Side-chain changes in a nanobody against a conserved Sulfolobaceae protein

The surface this nanobody (VHH) covers on its target, a conserved protein from Sulfolobaceae, is mostly helical, with a few adjoining loop residues. It mixes aliphatic side chains with charged and polar ones, many of them acidic.

Target sequence: MSSTEEKVLEKLDYRILEINNISRSADVSCIIITNRPPASEIIEDIKKTVNVLSVFSFLSTIKAKGKVKDFIELANKDYVKFIMLDEVLVKLEELM

Starting binder: EVQLVESGGGLVKPGGSLRLSCAASGFTFDYFNMAWFRQAPGKEREFVSKITVSGRTEYADSVKGRFTISRDNAKNSLYLQMNSLRAEDTAVYYCARIGGFPKEGVDIWGQGTLVTVSS

Predicted complex (target, then binder):
């Protein structure tokens, strides 16, 4: 039987989890893959948590930036299929 | 193995304050939205407050301005500061782990802690 935690972890690029263990407030950009092309309601819901940079609706893909913890929060949403790390934007001292 | 254990309930006079605590174990606390619910005698369990992974908060209208939810991820703990307590706040208070969408998907409940507000 899968736990709710296991389901959340399956949605996250392991590098996001590694960065969170170092600094939950690290600035990153990520690619959010949704289960279906995101309607405006889903895009607005995502915007409550992270800064949406680009929406590729046909590809069910959203590029966004925010804190690592914000992307972990988004993995709890039923409409999120997977979140992949794009870039680490944080200064060196924040990774310490 | 997953557990939520509330503490801090008790008897308090109207206008008083209490701080509830919830100790989480058996899961990675940082990854989950957390909430408080309460159940008064003869009533359905009702939402009190929620705090997200990012620290964003939500409150039931009946408690806004009087209650403050917080979390300490280093201590795997959730808190509810209750000020200006009223008789109608008398209830068993439950710590809850939230999953899914929409916001109301509780997947783990604590045992509860009793708060009695009485003269």
């Amino acid at each position: 039987m899968s736990s709710t935690e296991e389901k959340v972890l399956e949605k996250l690029d392991y590098r996001i989890l590694e960065i969170n263990n170092i600094s939950r407030s690290a600035d990153v950009s990520c690619i959010i893959i949704t289960n279906r092309p995101p309607a405006s309601e889903i895009i607005e819901d995502i915007k409550k948590t992270v800064n949406v940079l680009s929406v590729f609706s046909f590809l069910s893909t959203i590029k966004a930036k925010g804190k690592v913890k914000d992307f972990i929060e988004l993995a709890n949403k039923d409409y999120v299929k997977f979140i992949m790390l794009d870039e680490v934007l944080v200064k060196l001292e924040e990774l310490m | 193995e997953v557990q939520l254990v509330e503490s801090g309930g008790g008897l308090v006079k109207p206008g008083g304050s209490l701080r509830l605590s919830c100790a989480a174990s058996g899961f990675t606390f940082d990854y989950f939205n957390m909430a408080w619910f309460r159940q008064a005698p003869g009533k359905e369990r009702e939402f009190v407050s929620k705090i997200t992974v990012s620290g964003r908060t939500e409150y039931a209208d009946s408690v806004k301005g009087r209650f403050t939810i917080s979390r300490d991820n280093a201590k795997n703990s959730l808190y509810l500061q209750m000020n200006s307590l009223r008789a109608e706040d008398t209830a068993v208070y439950y710590c809850a782990r939230i999953g899914g969408f929409p916001k109301e998907g509780v997947d783990i409940w604590g045992q509860g802690t009793l708060v009695t507000v009485s003269s």

Numbering runs sequentially along each chain and follows no antibody scheme. All structures and binding effects here are computed, and none is measured.

At the start, binder CDR1 meets target T4, E5, L9, L17, I72 and N76. CDR2 sits around target K69, D70 and E73, and CDR3 reaches target T4, N76 and D78. Each design is built on and compared with the baseline, meaning the best design so far.

1. Predicted binding with N33R and R56Q worsens sharply. In the baseline, binder R56 in CDR2 forms salt bridges with target D70 and E73 and hydrogen bonds to the backbone of K48 and T49, while binder N33 in CDR1 only grazes E73. The variant has no reliable modelled placement. Losing a positive charge beside two carboxylates is a plausible cause, but the bulky new arginine could also be responsible.

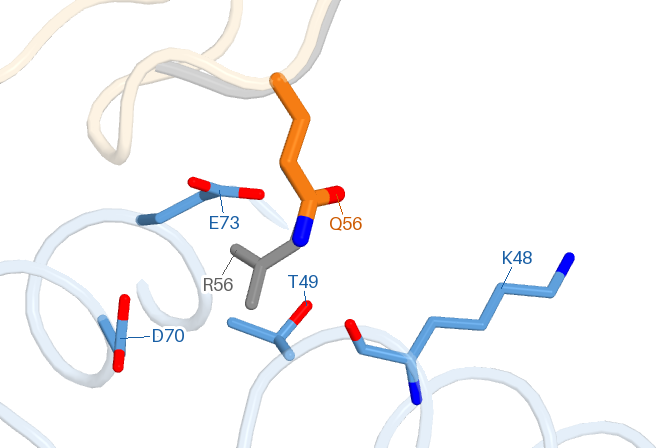
R56Q overlaid on the earlier pose, with the old side chain gray, the new one orange, and target K48, T49, D70 and E73 blue. Only one of the repeated predictions is pictured each time, with dashes for its possible hydrogen bonds; the text counts only contacts that most of the models share.

2. What Y31L does to predicted binding is improve it. Binder Y31 in CDR1 lies against target L9, L17 and I72. Leucine keeps the L9 contact and the backbone hydrogen bond to target N76, while binder S54 trades a hydrogen bond to target D70 for packing against K69 and D70. A smaller aliphatic group may suit this hydrophobic patch, though the contacts alone do not explain the gain. L31 joins the baseline.

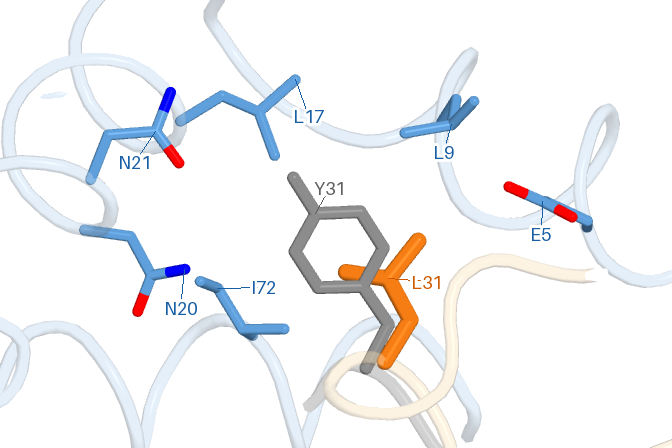
Y31L beside target E5, L9, L17, N20, N21 and I72.

3. This design puts L31T on the binder, and computed affinity drops far below the baseline. Leucine rests on target L9, whereas the threonine variant cannot be placed with confidence. Since tyrosine and leucine both reach the hydrophobic patch, threonine is probably too short and polar for it.

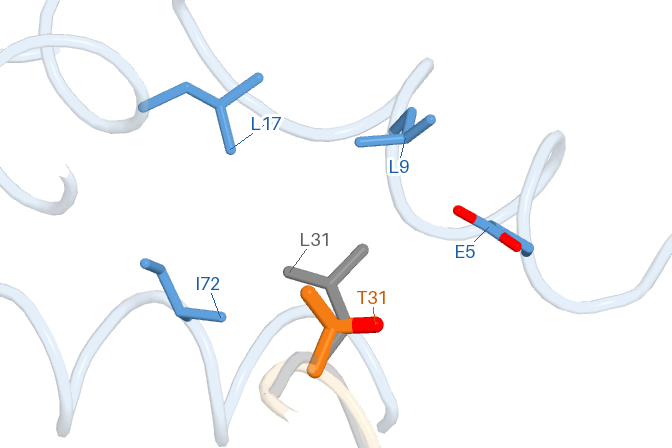
L31T overlaid on the earlier pose, near target E5, L9, L17 and I72.

4. With V53K in place, predicted binding falls steeply. Binder V53 in CDR2 nestles against target I72 and E73, and its backbone hydrogen bonds to target R24. No convincing complex emerges with lysine. A long, charged chain may fit poorly here, especially with target R24 and K69 nearby.

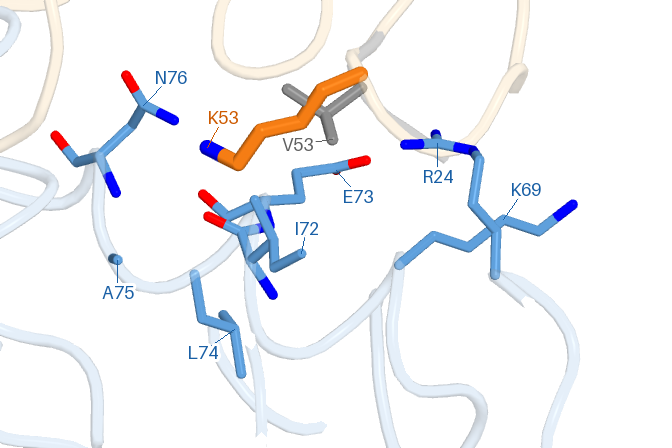
V53K overlaid on the earlier pose, near target R24, K69, I72 and E73.

5. For F32M with R97H, predicted binding to the target is higher. In CDR1, methionine keeps the phenylalanine's contacts with target T4 and E5 and adds V8. In CDR3, arginine only brushes target T4, while histidine packs against it and hydrogen bonds to N76. Binder V2, D30 and L31 also gain contacts with target S2, R24 and L17, respectively. This design cannot divide the credit, and both changes enter the baseline.

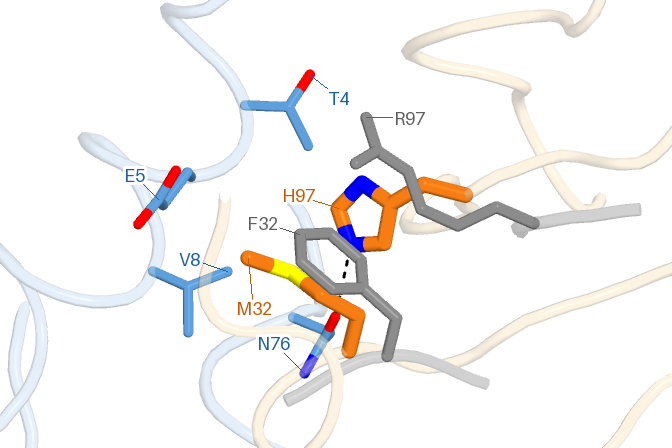
F32M and R97H with target T4, E5, V8 and N76.

6. Modelled binding with M32F worsens. This reversal leaves binder H97 in place, so it isolates a contribution from methionine. Both side chains touch target T4, E5 and V8 here, so the contacts do not explain the difference. The flexible thioether may simply settle against the helix more easily than a rigid ring. M32 stays.

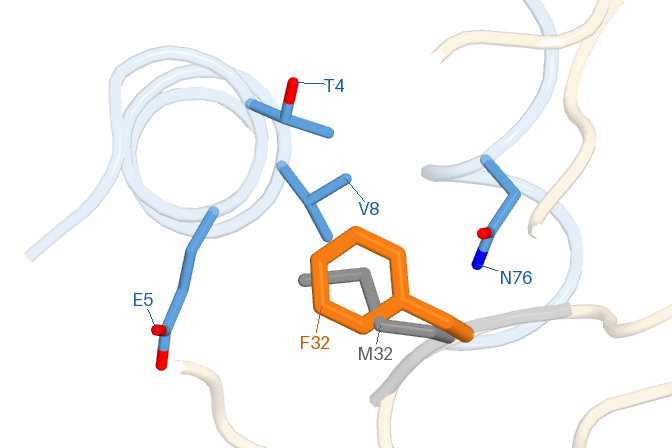
M32F with target T4, E5, V8 and N76.

7. The effect of D107Y, relative to the baseline, is to improve predicted binding. Aspartate at this CDR3 position only packs against target T4. Tyrosine does that too and adds hydrogen bonds to the backbone of target N76 and D78, while binder F101 gains a backbone hydrogen bond to D78. The longer reach probably helps, as may removing a negative charge near an acidic surface. Y107 is carried forward.

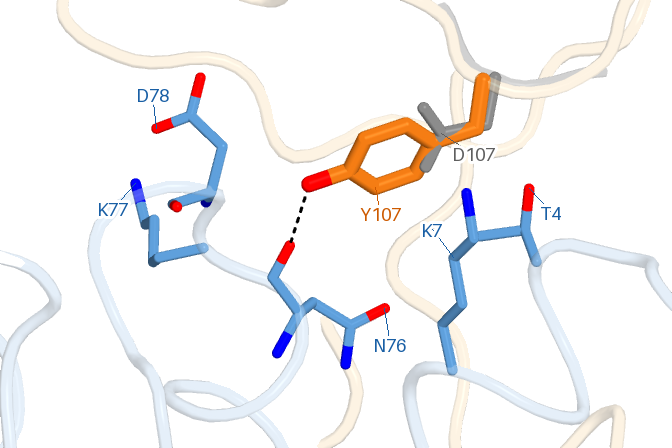
D107Y with target T4, K7, N76, K77 and D78.

8. The binder takes T52N, and expected affinity decreases greatly. Binder T52 in CDR2 both hydrogen bonds to and packs against target E73. Asparagine can also donate hydrogen bonds, yet this variant finds no dependable binding position. That suggests the exact placement of threonine's hydroxyl and methyl groups matters more than polarity alone.

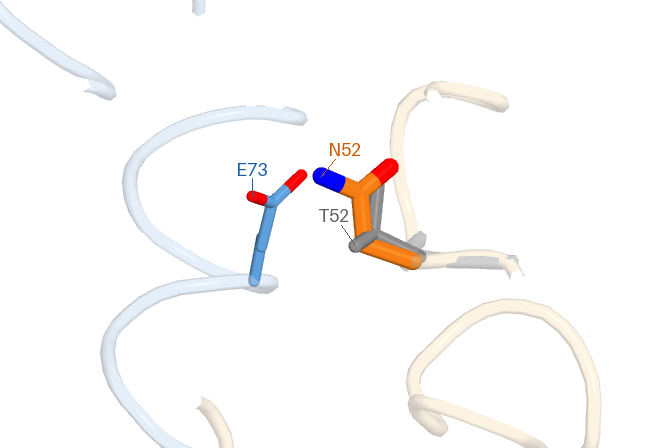
T52N overlaid on the earlier pose, beside target E73.

9. With V53I in place, computed binding falls a long way. In the current baseline, valine fits among target K69, I72 and E73. Isoleucine is similarly hydrophobic and branched, with just one more carbon, but the complex becomes uncertain. The likely reading is that the site has very little spare room.

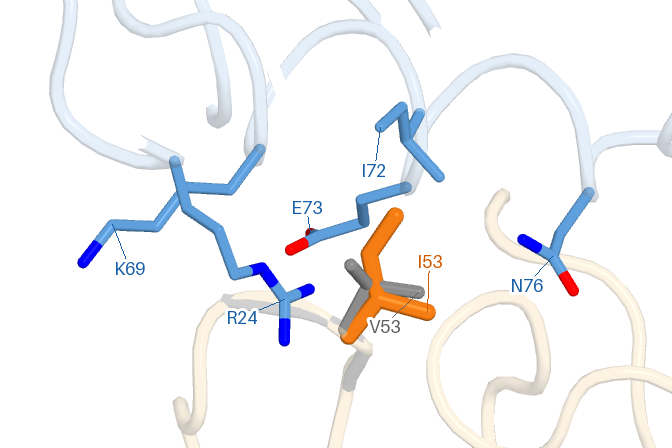
V53I overlaid on the earlier pose, near target R24, K69, I72, E73 and N76.

10. For I108Q, predicted binding is much lower. Binder I108 in CDR3 leans on target T4, whereas glutamine makes no lasting contact with the target. The backbone hydrogen bond from binder F101 to target D78 also disappears, so the isoleucine may both cover T4 and help hold the loop in shape.

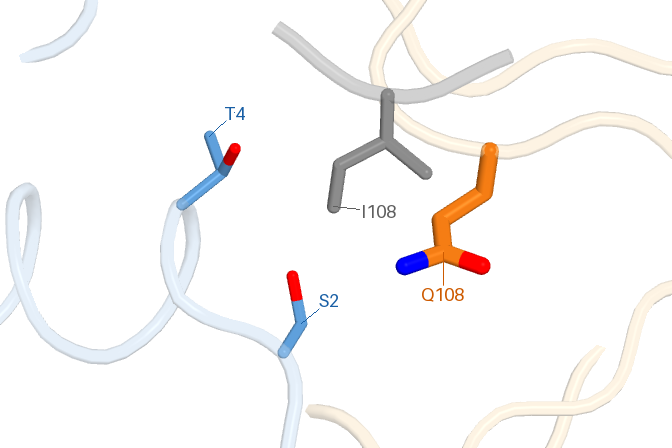
I108Q with target S2 and T4.

11. Predicted binding with T52Y worsens. Tyrosine still lies against target E73 but lacks threonine's hydrogen bond to it. Nearby, binder S54 loses hydrogen bonds to target K69 and D70, and binder R56 stops packing against target T49. A new salt bridge between binder E104 and target K77 apparently does not make up for the disturbed CDR2 network.

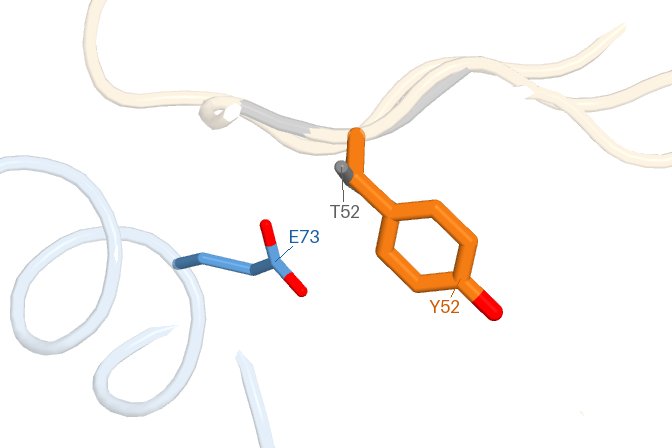
T52Y beside target E73.

12. What T52Y and H97E together do to modelled binding is reduce it severely. The baseline's T52 hydrogen bonds to target E73, and its H97 contacts target T4 and N76. The variant yields no trustworthy arrangement. Because T52Y alone costs less, H97E probably adds harm, perhaps by replacing histidine's contacts with a negative charge near target E5.

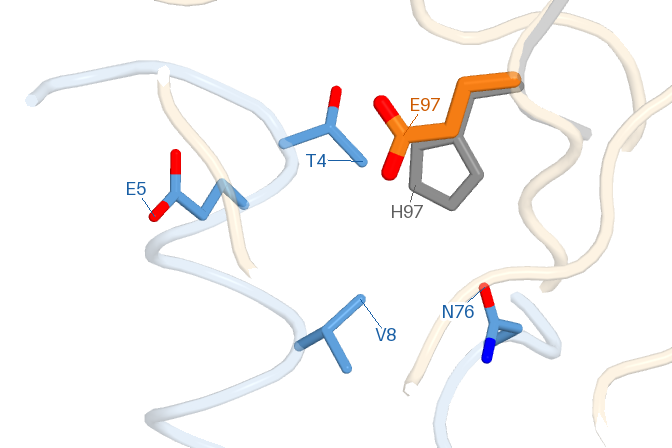
H97E overlaid on the earlier pose, near target T4, E5, V8 and N76.

13. This design carries T28H and N33Y in CDR1, and predicted affinity is greatly decreased. Binder T28 hydrogen bonds to target E5 and touches L9, while binder N33 now hydrogen bonds to the target E73 backbone and sits against N76. The variant's position on the target is unresolved. Either ring could crowd a site that holds a small polar residue, and their effects cannot be separated.

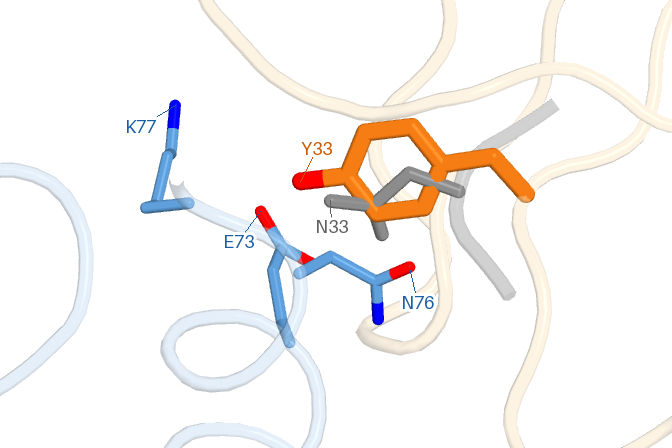
N33Y with target E73, N76 and K77.

14. With V53H in place, expected binding falls heavily. Valine's close fit against target K69, I72 and E73 gives way to a complex that cannot be modelled reliably. Histidine, lysine and isoleucine differ in chemistry but are all larger than valine, which points to size as the shared problem.

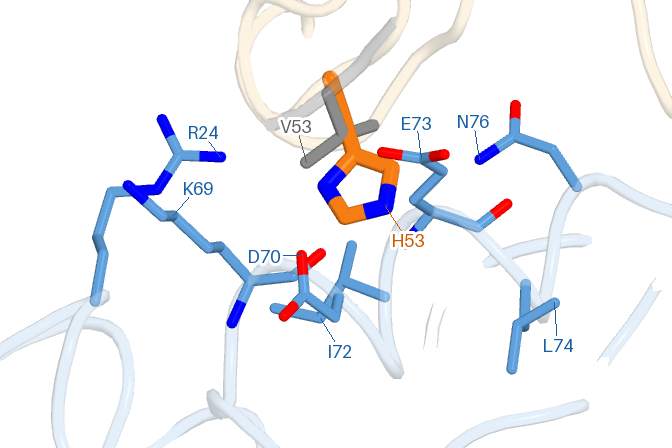
V53H overlaid on the earlier pose, near target R24, K69, D70, I72 and E73.

15. For D30S, computed binding is far lower. Binder D30 in CDR1 hydrogen bonds to target R24 through its backbone, which serine could also do, yet no well-defined complex results. That contact does not account for the loss. The carboxylate may attract R24 at longer range or help shape the loop.

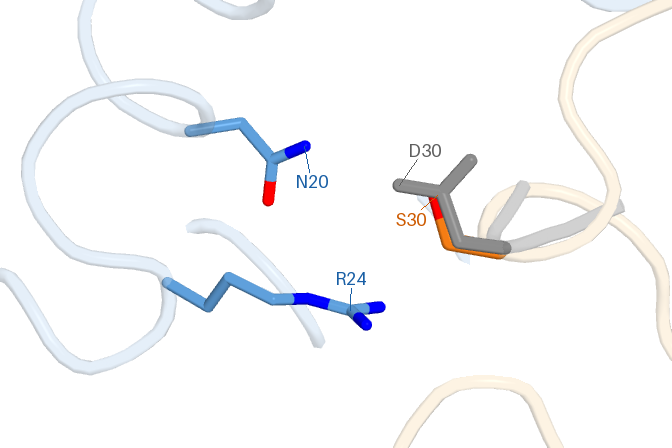
D30S overlaid on the earlier pose, near target N20 and R24.

16. Predicted binding with H97R and Y107D worsens markedly. Both changes restore starting residues. Arginine only skims target S3, T4 and E5, and aspartate hydrogen bonds to T4, so these positions lose their links to target N76 and D78. Binder N33 also loses its hydrogen bonds to target E73 and N76. New contacts from binder T28 and D30 seem too little to compensate, which supports the value of H97 and Y107 as a pair.

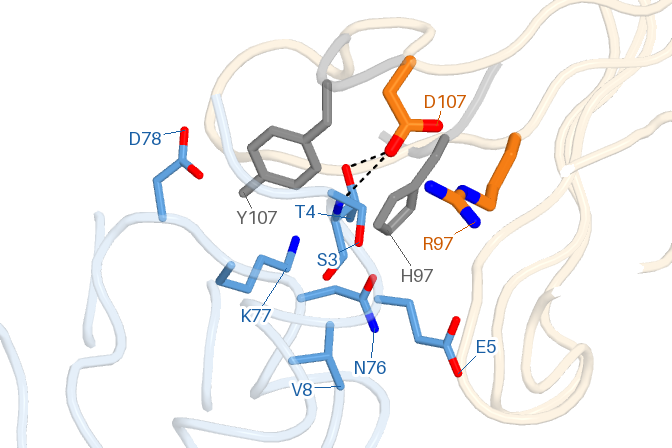
H97R and Y107D with target S3, T4, E5, V8, N76, K77 and D78.

The best overall is design 7, which carries Y31L, F32M, R97H and D107Y. Its predicted binding is far better than the starting binder's, although confidence in the modelled interface is only moderate.

Final binder: EVQLVESGGGLVKPGGSLRLSCAASGFTFDLMNMAWFRQAPGKEREFVSKITVSGRTEYADSVKGRFTISRDNAKNSLYLQMNSLRAEDTAVYYCAHIGGFPKEGVYIWGQGTLVTVSS

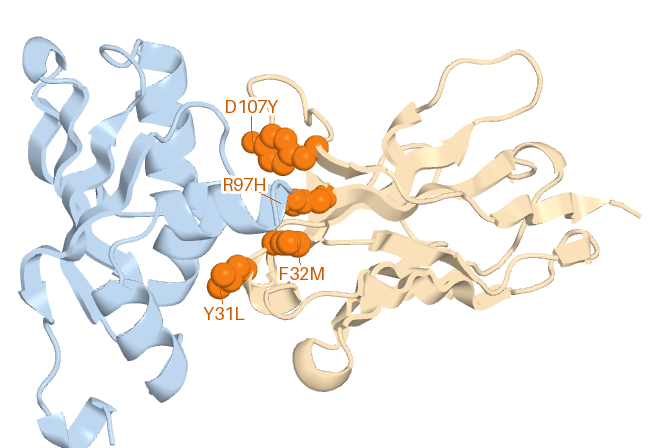
The final complex, with the target pale blue, the binder pale orange and the side chains that differ from the start as orange spheres.

So what does this target want? Along its N-terminal helix and the neighbouring hydrophobic patch, the predictions favor nonaromatic, hydrophobic side chains of moderate size. That means leucine at binder position 31 against target L9, L17 and I72, methionine at 32 beside target E5, and isoleucine at 108 on target T4. Between target T4 and the stretch from N76 to D78, they favor rings that can both pack and hydrogen bond: tyrosine at binder position 107 and, less certainly because it is never changed alone, histidine at 97.

Around target D70 and E73, the favored design has small hydrogen bond donors at binder T52 and S54, a compact valine at 53 and a positive charge at R56. It also retains binder T28, D30 and N33, along with F101 against target E41, I42, D45 and Y79. Support for binder T28, N33 and R56 comes from paired changes, and support for S54 and F101 from contacts alone. The predictions argue against enlarging binder position 53, putting a short polar residue at 31 or glutamine at 108, and swapping out T52 or D30, even when the replacement looks conservative.